Sixteen Binding Questions on PurS, with Worked Answers

The target is the bacterial protein phosphoribosylformylglycinamidine synthase subunit PurS.

Target sequence: MKARVHVSLKTGVLDPQGKAIGLTLANLGFTGLGEVRQGKLIELELTEDDAEAARKSVEEMCEKLLANTVIENYAIEFEDD

Starting binder, the first working design: QNYEHEFEEVLEMFEKEDFDDDEELQELLELLEEIFEQFEEVDEQDGFSPVKKAYLKYEYFEDFQFVAEIFLLFLRRRRRRRQ

Every structure and every binding outcome below is computed, and no measurement has confirmed which way any change really moves binding.

The first design carries two changes, L28M and F48H. In the binder's second helix, Leu28 rests against Ala20 and Leu23 of the target. In the loop that follows, the binder's Phe48 covers the target's Asn68 and Val70. Methionine keeps position 28 greasy but more flexible, while histidine puts a smaller, more polar ring at 48. Do L28M and F48H together favour binding or disfavour it?

Prediction: They disfavour it, by a large margin, so the working design is unchanged. The model finds no reliable placement for this variant, so there are no new contacts to read. One plausible reason is that histidine's polar ring suits Val70 less well than phenylalanine does, but the two changes were made together and neither can be blamed alone.

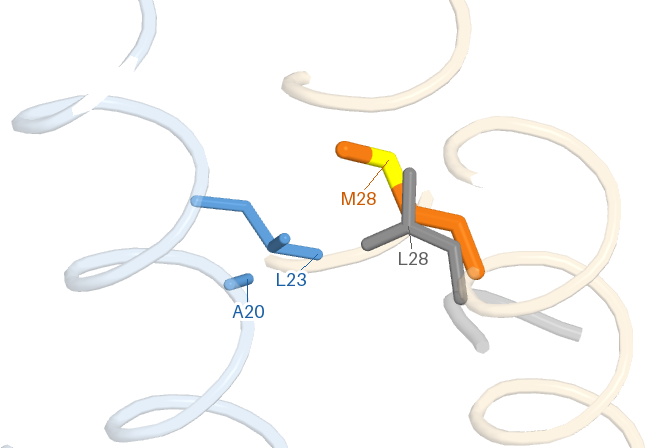
Close-up of L28M near the target's Ala20 and Leu23, with the old side chain in gray, the new one in orange and the target's residues in blue. The close-ups each come from a single predicted structure, whose polar contacts are dashed; the text counts only contacts that most of the models share.

The next design changes one residue, L56H, in the binder's third helix. Leu56 lies against the target's Asn68, a polar neighbour for a greasy side chain. What is the net effect on binding when the working design is altered to give the L56H variant?

Prediction: A net gain in binding, and L56H is carried forward. His56 still lies against Asn68, now also reaches Ala67, and hydrogen-bonds to the backbone of Leu65. The likely reason is polarity: histidine can form a hydrogen bond with this stretch of the target, and leucine's side chain cannot.

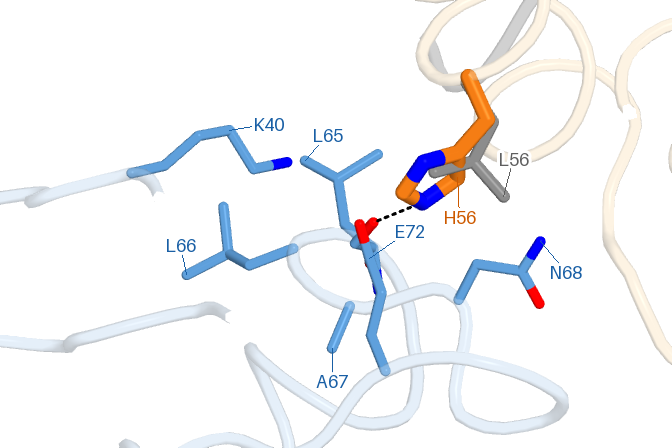
Close-up of L56H with the target's Lys40, Leu65, Leu66, Ala67, Asn68 and Glu72.

Now take I35V, in the binder's second helix. Ile35 sits against the target's Pro16, and valine is the same kind of side chain with one carbon fewer. Is I35V an upgrade over the working design for binding?

Prediction: No, it's a sideways move, and Ile35 stays. Val35 keeps the contact with Pro16. The two side chains are both greasy and close in size, which probably explains why so little changes.

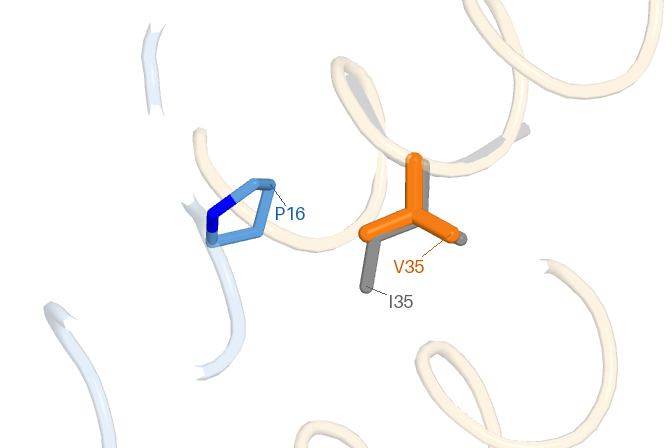
Close-up of I35V beside the target's Pro16.

Two acidic residues of the second helix change next, E27A and E34D. The binder's Glu27 forms a salt bridge with the target's Lys19 and also lies against Leu23. Glu34 rests on the target's Leu14 and Pro16. Alanine removes the charge at 27, whereas aspartate keeps the charge at 34 on a shorter side chain. Can you tell me whether E27A and E34D improve or worsen binding to the target?

Prediction: They worsen it, and both glutamates stay. Ala27 has no salt bridge and only grazes Leu23. Asp34 holds on to Leu14 but no longer meets Pro16, and elsewhere the binder's Tyr60 loses its hydrogen bond to Asn68. Losing the charge pairing with Lys19 is a likely part of the cost, though the pair of changes does not show how much belongs to each.

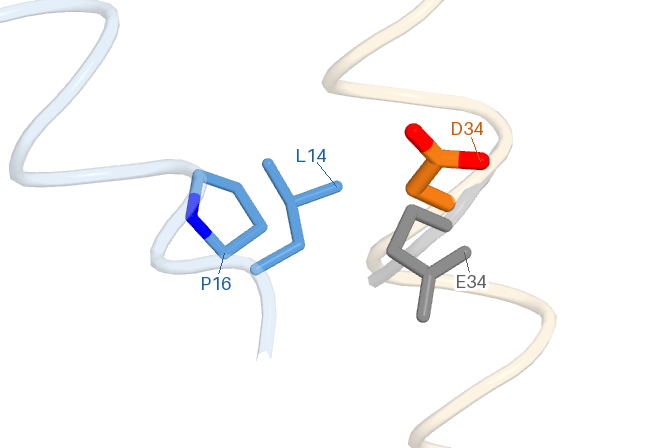
Close-up of E34D with the target's Leu14 and Pro16.

The following design combines Q38V with K52R. Gln38, near the end of the second helix, makes only slight contact with the target's Val13, Leu14 and Pro16. Lys52, early in the third helix, hydrogen-bonds to the backbone of the target's Glu63 and Ala67 and lies along Leu65. In what direction, if any, would Q38V and K52R move binding to the target?

Prediction: Downward, so Gln38 and Lys52 remain. Val38 merely brushes Ile71. Arg52 keeps both backbone hydrogen bonds and adds one to Thr69, but it now lies against Lys64 instead of Leu65, and the binder's Glu34 loses Pro16. Placing arginine against a lysine of like charge may be unhelpful, yet the contacts don't settle which change does the harm.

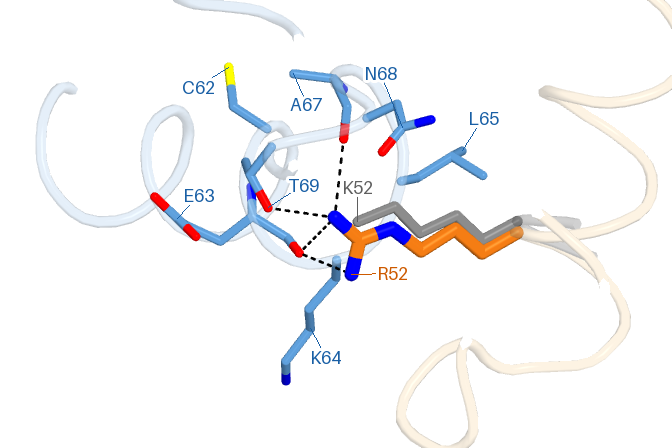
Close-up of K52R with the target's Cys62, Glu63, Lys64, Leu65, Ala67, Asn68 and Thr69.

F48Y returns to the binder's loop. Phe48 covers the target's Asn68 and Val70, and tyrosine keeps the aromatic ring while adding a hydroxyl group. Does F48Y favour binding or disfavour it?

Prediction: Neither, it seems, and Phe48 stays. Tyr48 still lies on Asn68 and gains hydrogen bonds to Asn68 and to the backbone of Thr69, but its contact with Val70 is gone. The new polar contacts probably offset the lost greasy one.

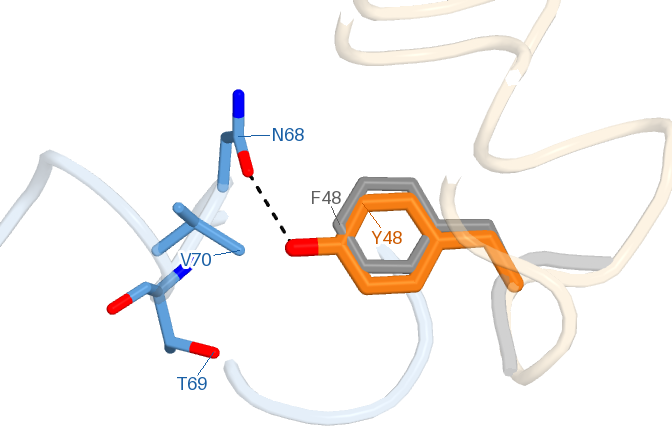
Close-up of F48Y with the target's Asn68, Thr69 and Val70.

Q38Y tests the second helix at Gln38 again, this time alone. The glutamine has only light contact with the target's Val13, Leu14 and Pro16, and tyrosine offers a large aromatic ring with a hydroxyl group. What is the net effect on binding when the working design is altered to give the Q38Y variant?

Prediction: A net gain in binding, and Q38Y joins the working design. Tyr38 lies firmly against Pro16 and Ile71 and hydrogen-bonds to the backbone of Leu14. The likely reason is that tyrosine is both large enough to cover greasy neighbours and polar enough to form a hydrogen bond.

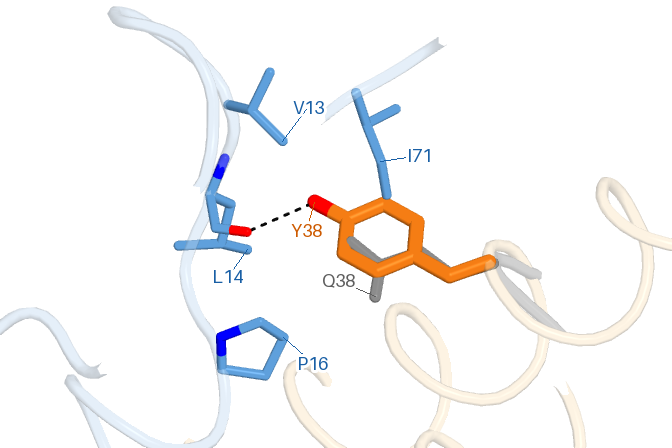
Close-up of Q38Y with the target's Val13, Leu14, Pro16 and Ile71.

The next design pairs L31A with A54E. In the second helix, the binder's Leu31 touches the target's Leu14, Pro16, Lys19 and Ala20. Ala54, in the third helix, has no lasting contact with the target. The first change trims a large greasy side chain; the second adds a negative charge away from the contacts. Is the pair L31A and A54E an upgrade over the working design for binding?

Prediction: Yes, it's an upgrade, and both changes are kept. Ala31 touches only Pro16, and Glu54 still doesn't reach the target. Nearby, Leu28 gains Ala20, while Asp63 and Val67 both gain Gln17. Against that, Glu24 loses a hydrogen bond to Asn27 and Glu27 loses its contact with Leu23. The smaller alanine may let its neighbours settle better, but the contacts don't clearly explain the gain or divide it between the two changes.

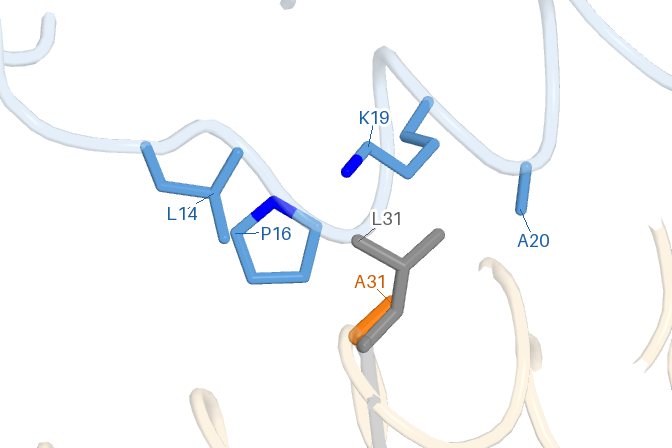
Close-up of L31A with the target's Leu14, Pro16, Lys19 and Ala20.

Q45I and V67L come together next. Gln45, in the binder's loop, lies against the target's Val70. Val67, in the third helix, meets the target's Gln17 and Ala20. Both changes bring in a larger or greasier side chain. Can you tell me whether Q45I and V67L improve or worsen binding to the target?

Prediction: They worsen it, so Gln45 and Val67 stay. Ile45 still touches Val70, and Leu67 keeps its old contacts while adding Pro16. The binder's Phe66, however, loses Ile21. Leucine's extra bulk may disturb that neighbour, but the contacts alone don't account for the loss, and the two changes are not separated.

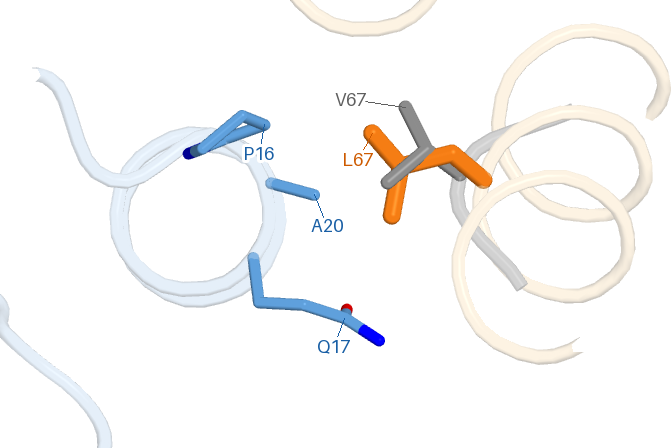
Close-up of V67L with the target's Pro16, Gln17 and Ala20.

Three changes follow: E8L, I35S and D63T. Glu8, in the binder's first helix, has no lasting contact with the target. Ile35 in the second helix sits on Pro16, and Asp63 in the third helix lies against Gln17. Serine is small and polar, and threonine replaces a charge with a neutral side chain that is part polar, part greasy. In what direction, if any, would E8L, I35S and D63T move binding to the target?

Prediction: Upward, and all three are carried forward. Ser35 still meets Pro16, Thr63 touches both Pro16 and Gln17, and Leu8 remains clear of the target. Glu30 gains Leu14 and Ala31 gains Lys19, while Glu34 loses Pro16, Val67 loses Gln17 and Phe74 loses Thr24. Glu59 also comes near the target's Glu72, which has the same charge. Threonine's uncharged side chain probably suits Pro16 better than aspartate's, but no single change can be given the credit.

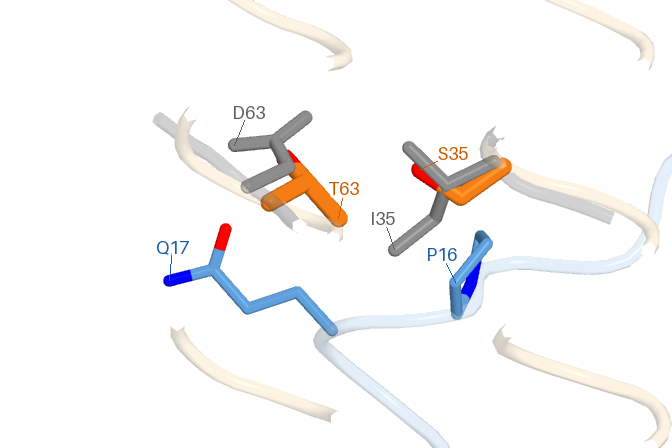
Close-up of D63T and I35S with the target's Pro16 and Gln17.

Another triple is E24Q, S35D and Y55G. In the second helix, Glu24 only skims the target's Leu23, and Ser35 rests on Pro16. In the third helix, the ring of Tyr55 covers Leu65 and Leu66. Glutamine removes a charge, aspartate adds one, and glycine has no side chain beyond a hydrogen. Do E24Q, S35D and Y55G together favour binding or disfavour it?

Prediction: They disfavour it, by a large margin, and the working design stands. The model can't place this variant dependably, so its contacts are unknown. Losing the aromatic cover over two leucines is a likely contributor, though the other two changes can't be ruled out.

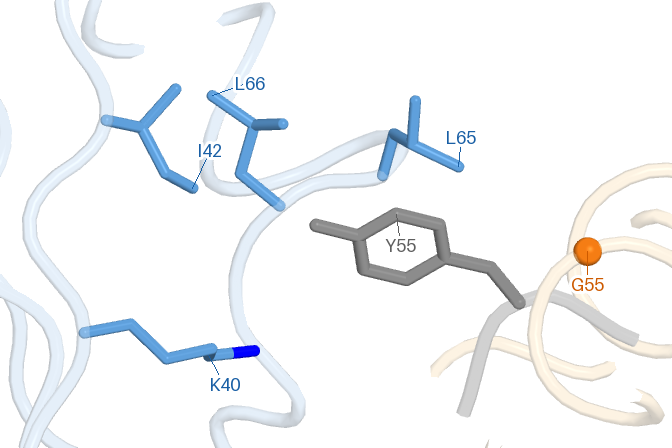
Close-up of Y55G, laid onto the earlier design's pose, with the target's Lys40, Ile42, Leu65 and Leu66.

L73M and R77Q lie late in the third helix. Leu73 has no lasting contact with the target, while Arg77 hydrogen-bonds to the target's Asn27. What is the net effect on binding when the working design is altered to give the L73M and R77Q variant?

Prediction: No net effect, and Leu73 and Arg77 stay. Met73 and Gln77 each only graze Asn27, so the hydrogen bond is gone, while the binder's Glu24 now rests on Leu23. That bond probably adds little here, unless another shift makes up for its loss.

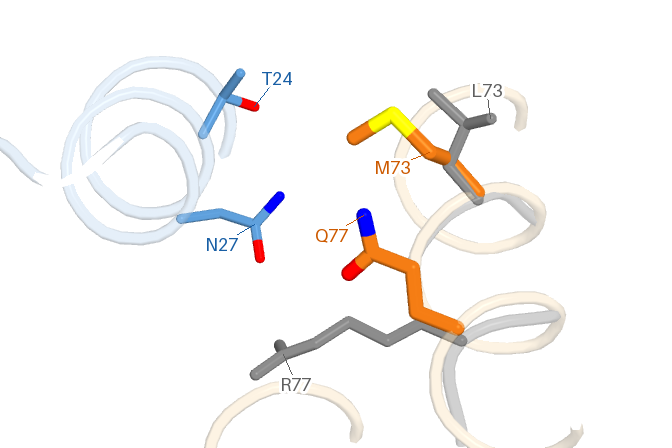
Close-up of R77Q and L73M with the target's Thr24 and Asn27.

E24D shortens an acidic side chain in the second helix. Glu24 makes only slight contact with the target's Leu23. Is E24D an upgrade over the working design for binding?

Prediction: No, it's a sideways move, and Glu24 stays. Asp24 has the same slight contact with Leu23. The charge is kept and little contact was at stake, which fits the flat result.

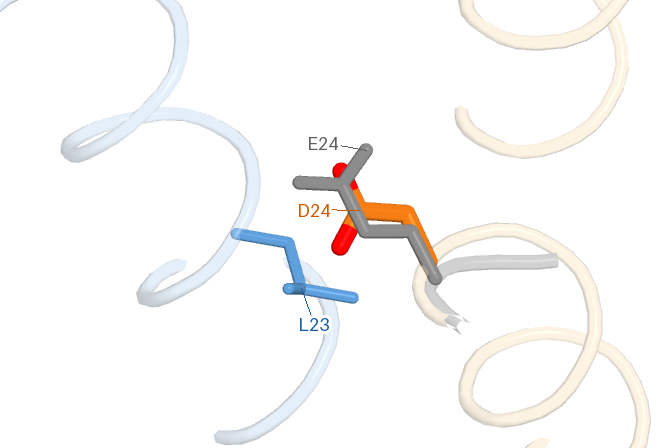
Close-up of E24D near the target's Leu23.

E37K reverses a charge in the second helix, at a position where Glu37 has no lasting contact with the target. Can you tell me whether E37K improves or worsens binding to the target?

Prediction: Neither; it looks neutral, and Glu37 stays. Lys37 doesn't reach the target either, although Glu24 now rests on Leu23. A side chain this far from the target probably has little direct say in binding.

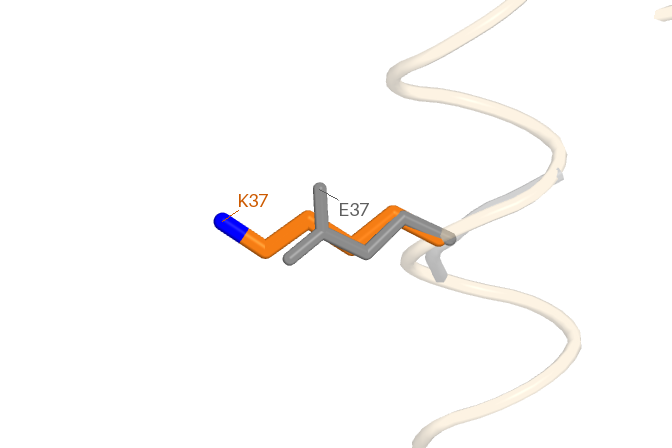
Close-up of E37K, with no target residue close enough to be drawn.

K52I, E59Q and F74H all fall in the third helix. Lys52 hydrogen-bonds to the backbone of the target's Glu63 and Ala67 and lies against Lys64 and Leu65. Glu59 forms a salt bridge with Lys40, though it sits near the like-charged Glu72. Phe74 covers Leu23 and Asn27. In what direction, if any, would K52I, E59Q and F74H move binding to the target?

Prediction: Downward, and by a large margin, so all three original residues stay. Ile52 keeps only Leu65, Gln59 has a hydrogen bond to Lys40 in place of the salt bridge, and His74 merely grazes Asn27. Gln45, Tyr55 and His56 each lose a contact as well. The loss of charged and aromatic contacts together likely explains the fall, without showing which matters most.

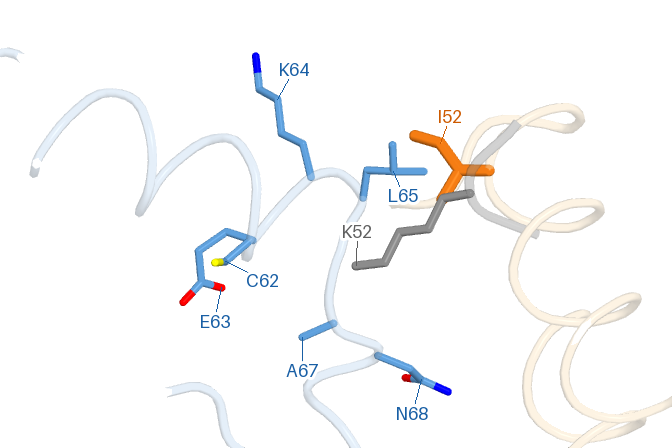
Close-up of K52I with the target's Cys62, Glu63, Lys64, Leu65, Ala67 and Asn68.

V51A trims a side chain at the start of the third helix, where Val51 only brushes the target's Leu65. Does V51A favour binding or disfavour it?

Prediction: Neither, it seems, and Val51 stays. Ala51 has the same faint contact with Leu65. With so little touching the target before or after, the smaller side chain probably costs nothing noticeable.

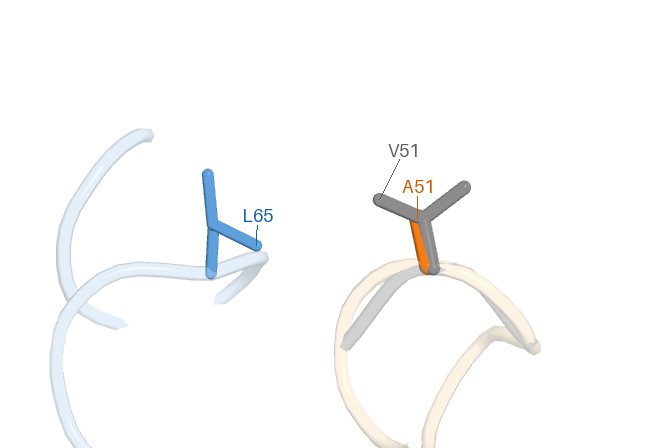
Close-up of V51A near the target's Leu65.

The best design overall is therefore the working design that gained L56H, then Q38Y, then L31A with A54E, and finally E8L with I35S and D63T. It is predicted to bind far better than the starting binder.

Final design: QNYEHEFLEVLEMFEKEDFDDDEELQELLEALEESFEYFEEVDEQDGFSPVKKEYHKYEYFETFQFVAEIFLLFLRRRRRRRQ

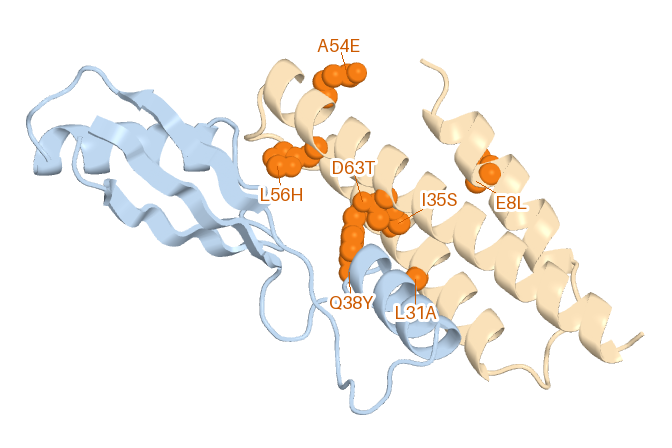
The whole final complex, with the target in pale blue, the binder in pale orange and the side chains that differ from the start shown as orange spheres.

What does this target want from a binder? The predictions favour a polar side chain at 56 that can hydrogen-bond to the target's backbone around Leu65, as histidine does. They favour tyrosine at 38, where it covers Pro16 and Ile71 and bonds to the backbone of Leu14. These are the two clearest lessons, because each change was tried alone.

Other positions are best kept, with more doubt. Lys52 reaches the backbone of Glu63 and Ala67, and both designs that replaced it did worse, though always alongside other changes. Glutamate at 27 and 59 pairs with Lys19 and Lys40, so a negative charge looks useful at both. Aromatic rings at 55 and 74 cover Leu65, Leu66 and Leu23, and losing either coincided with a large predicted loss. At 48, phenylalanine and tyrosine appear equally good, while histidine appeared only in a design that failed badly.

Facing Pro16, small or modest side chains seem enough: alanine at 31, serine at 35 and threonine at 63 all sit in the best design, though none was tested alone. Position 35 accepts valine in place of isoleucine, but aspartate there came with a large loss. Extra bulk is not a safe bet either, since leucine at 67 arrived in a weaker design.

Changes at 24, 37 and 51, where contact is faint or absent, moved nothing when made singly. The predictions favour spending effort on the residues that meet the target, and avoiding changes that strip away a charge pairing, a backbone hydrogen bond or an aromatic cover.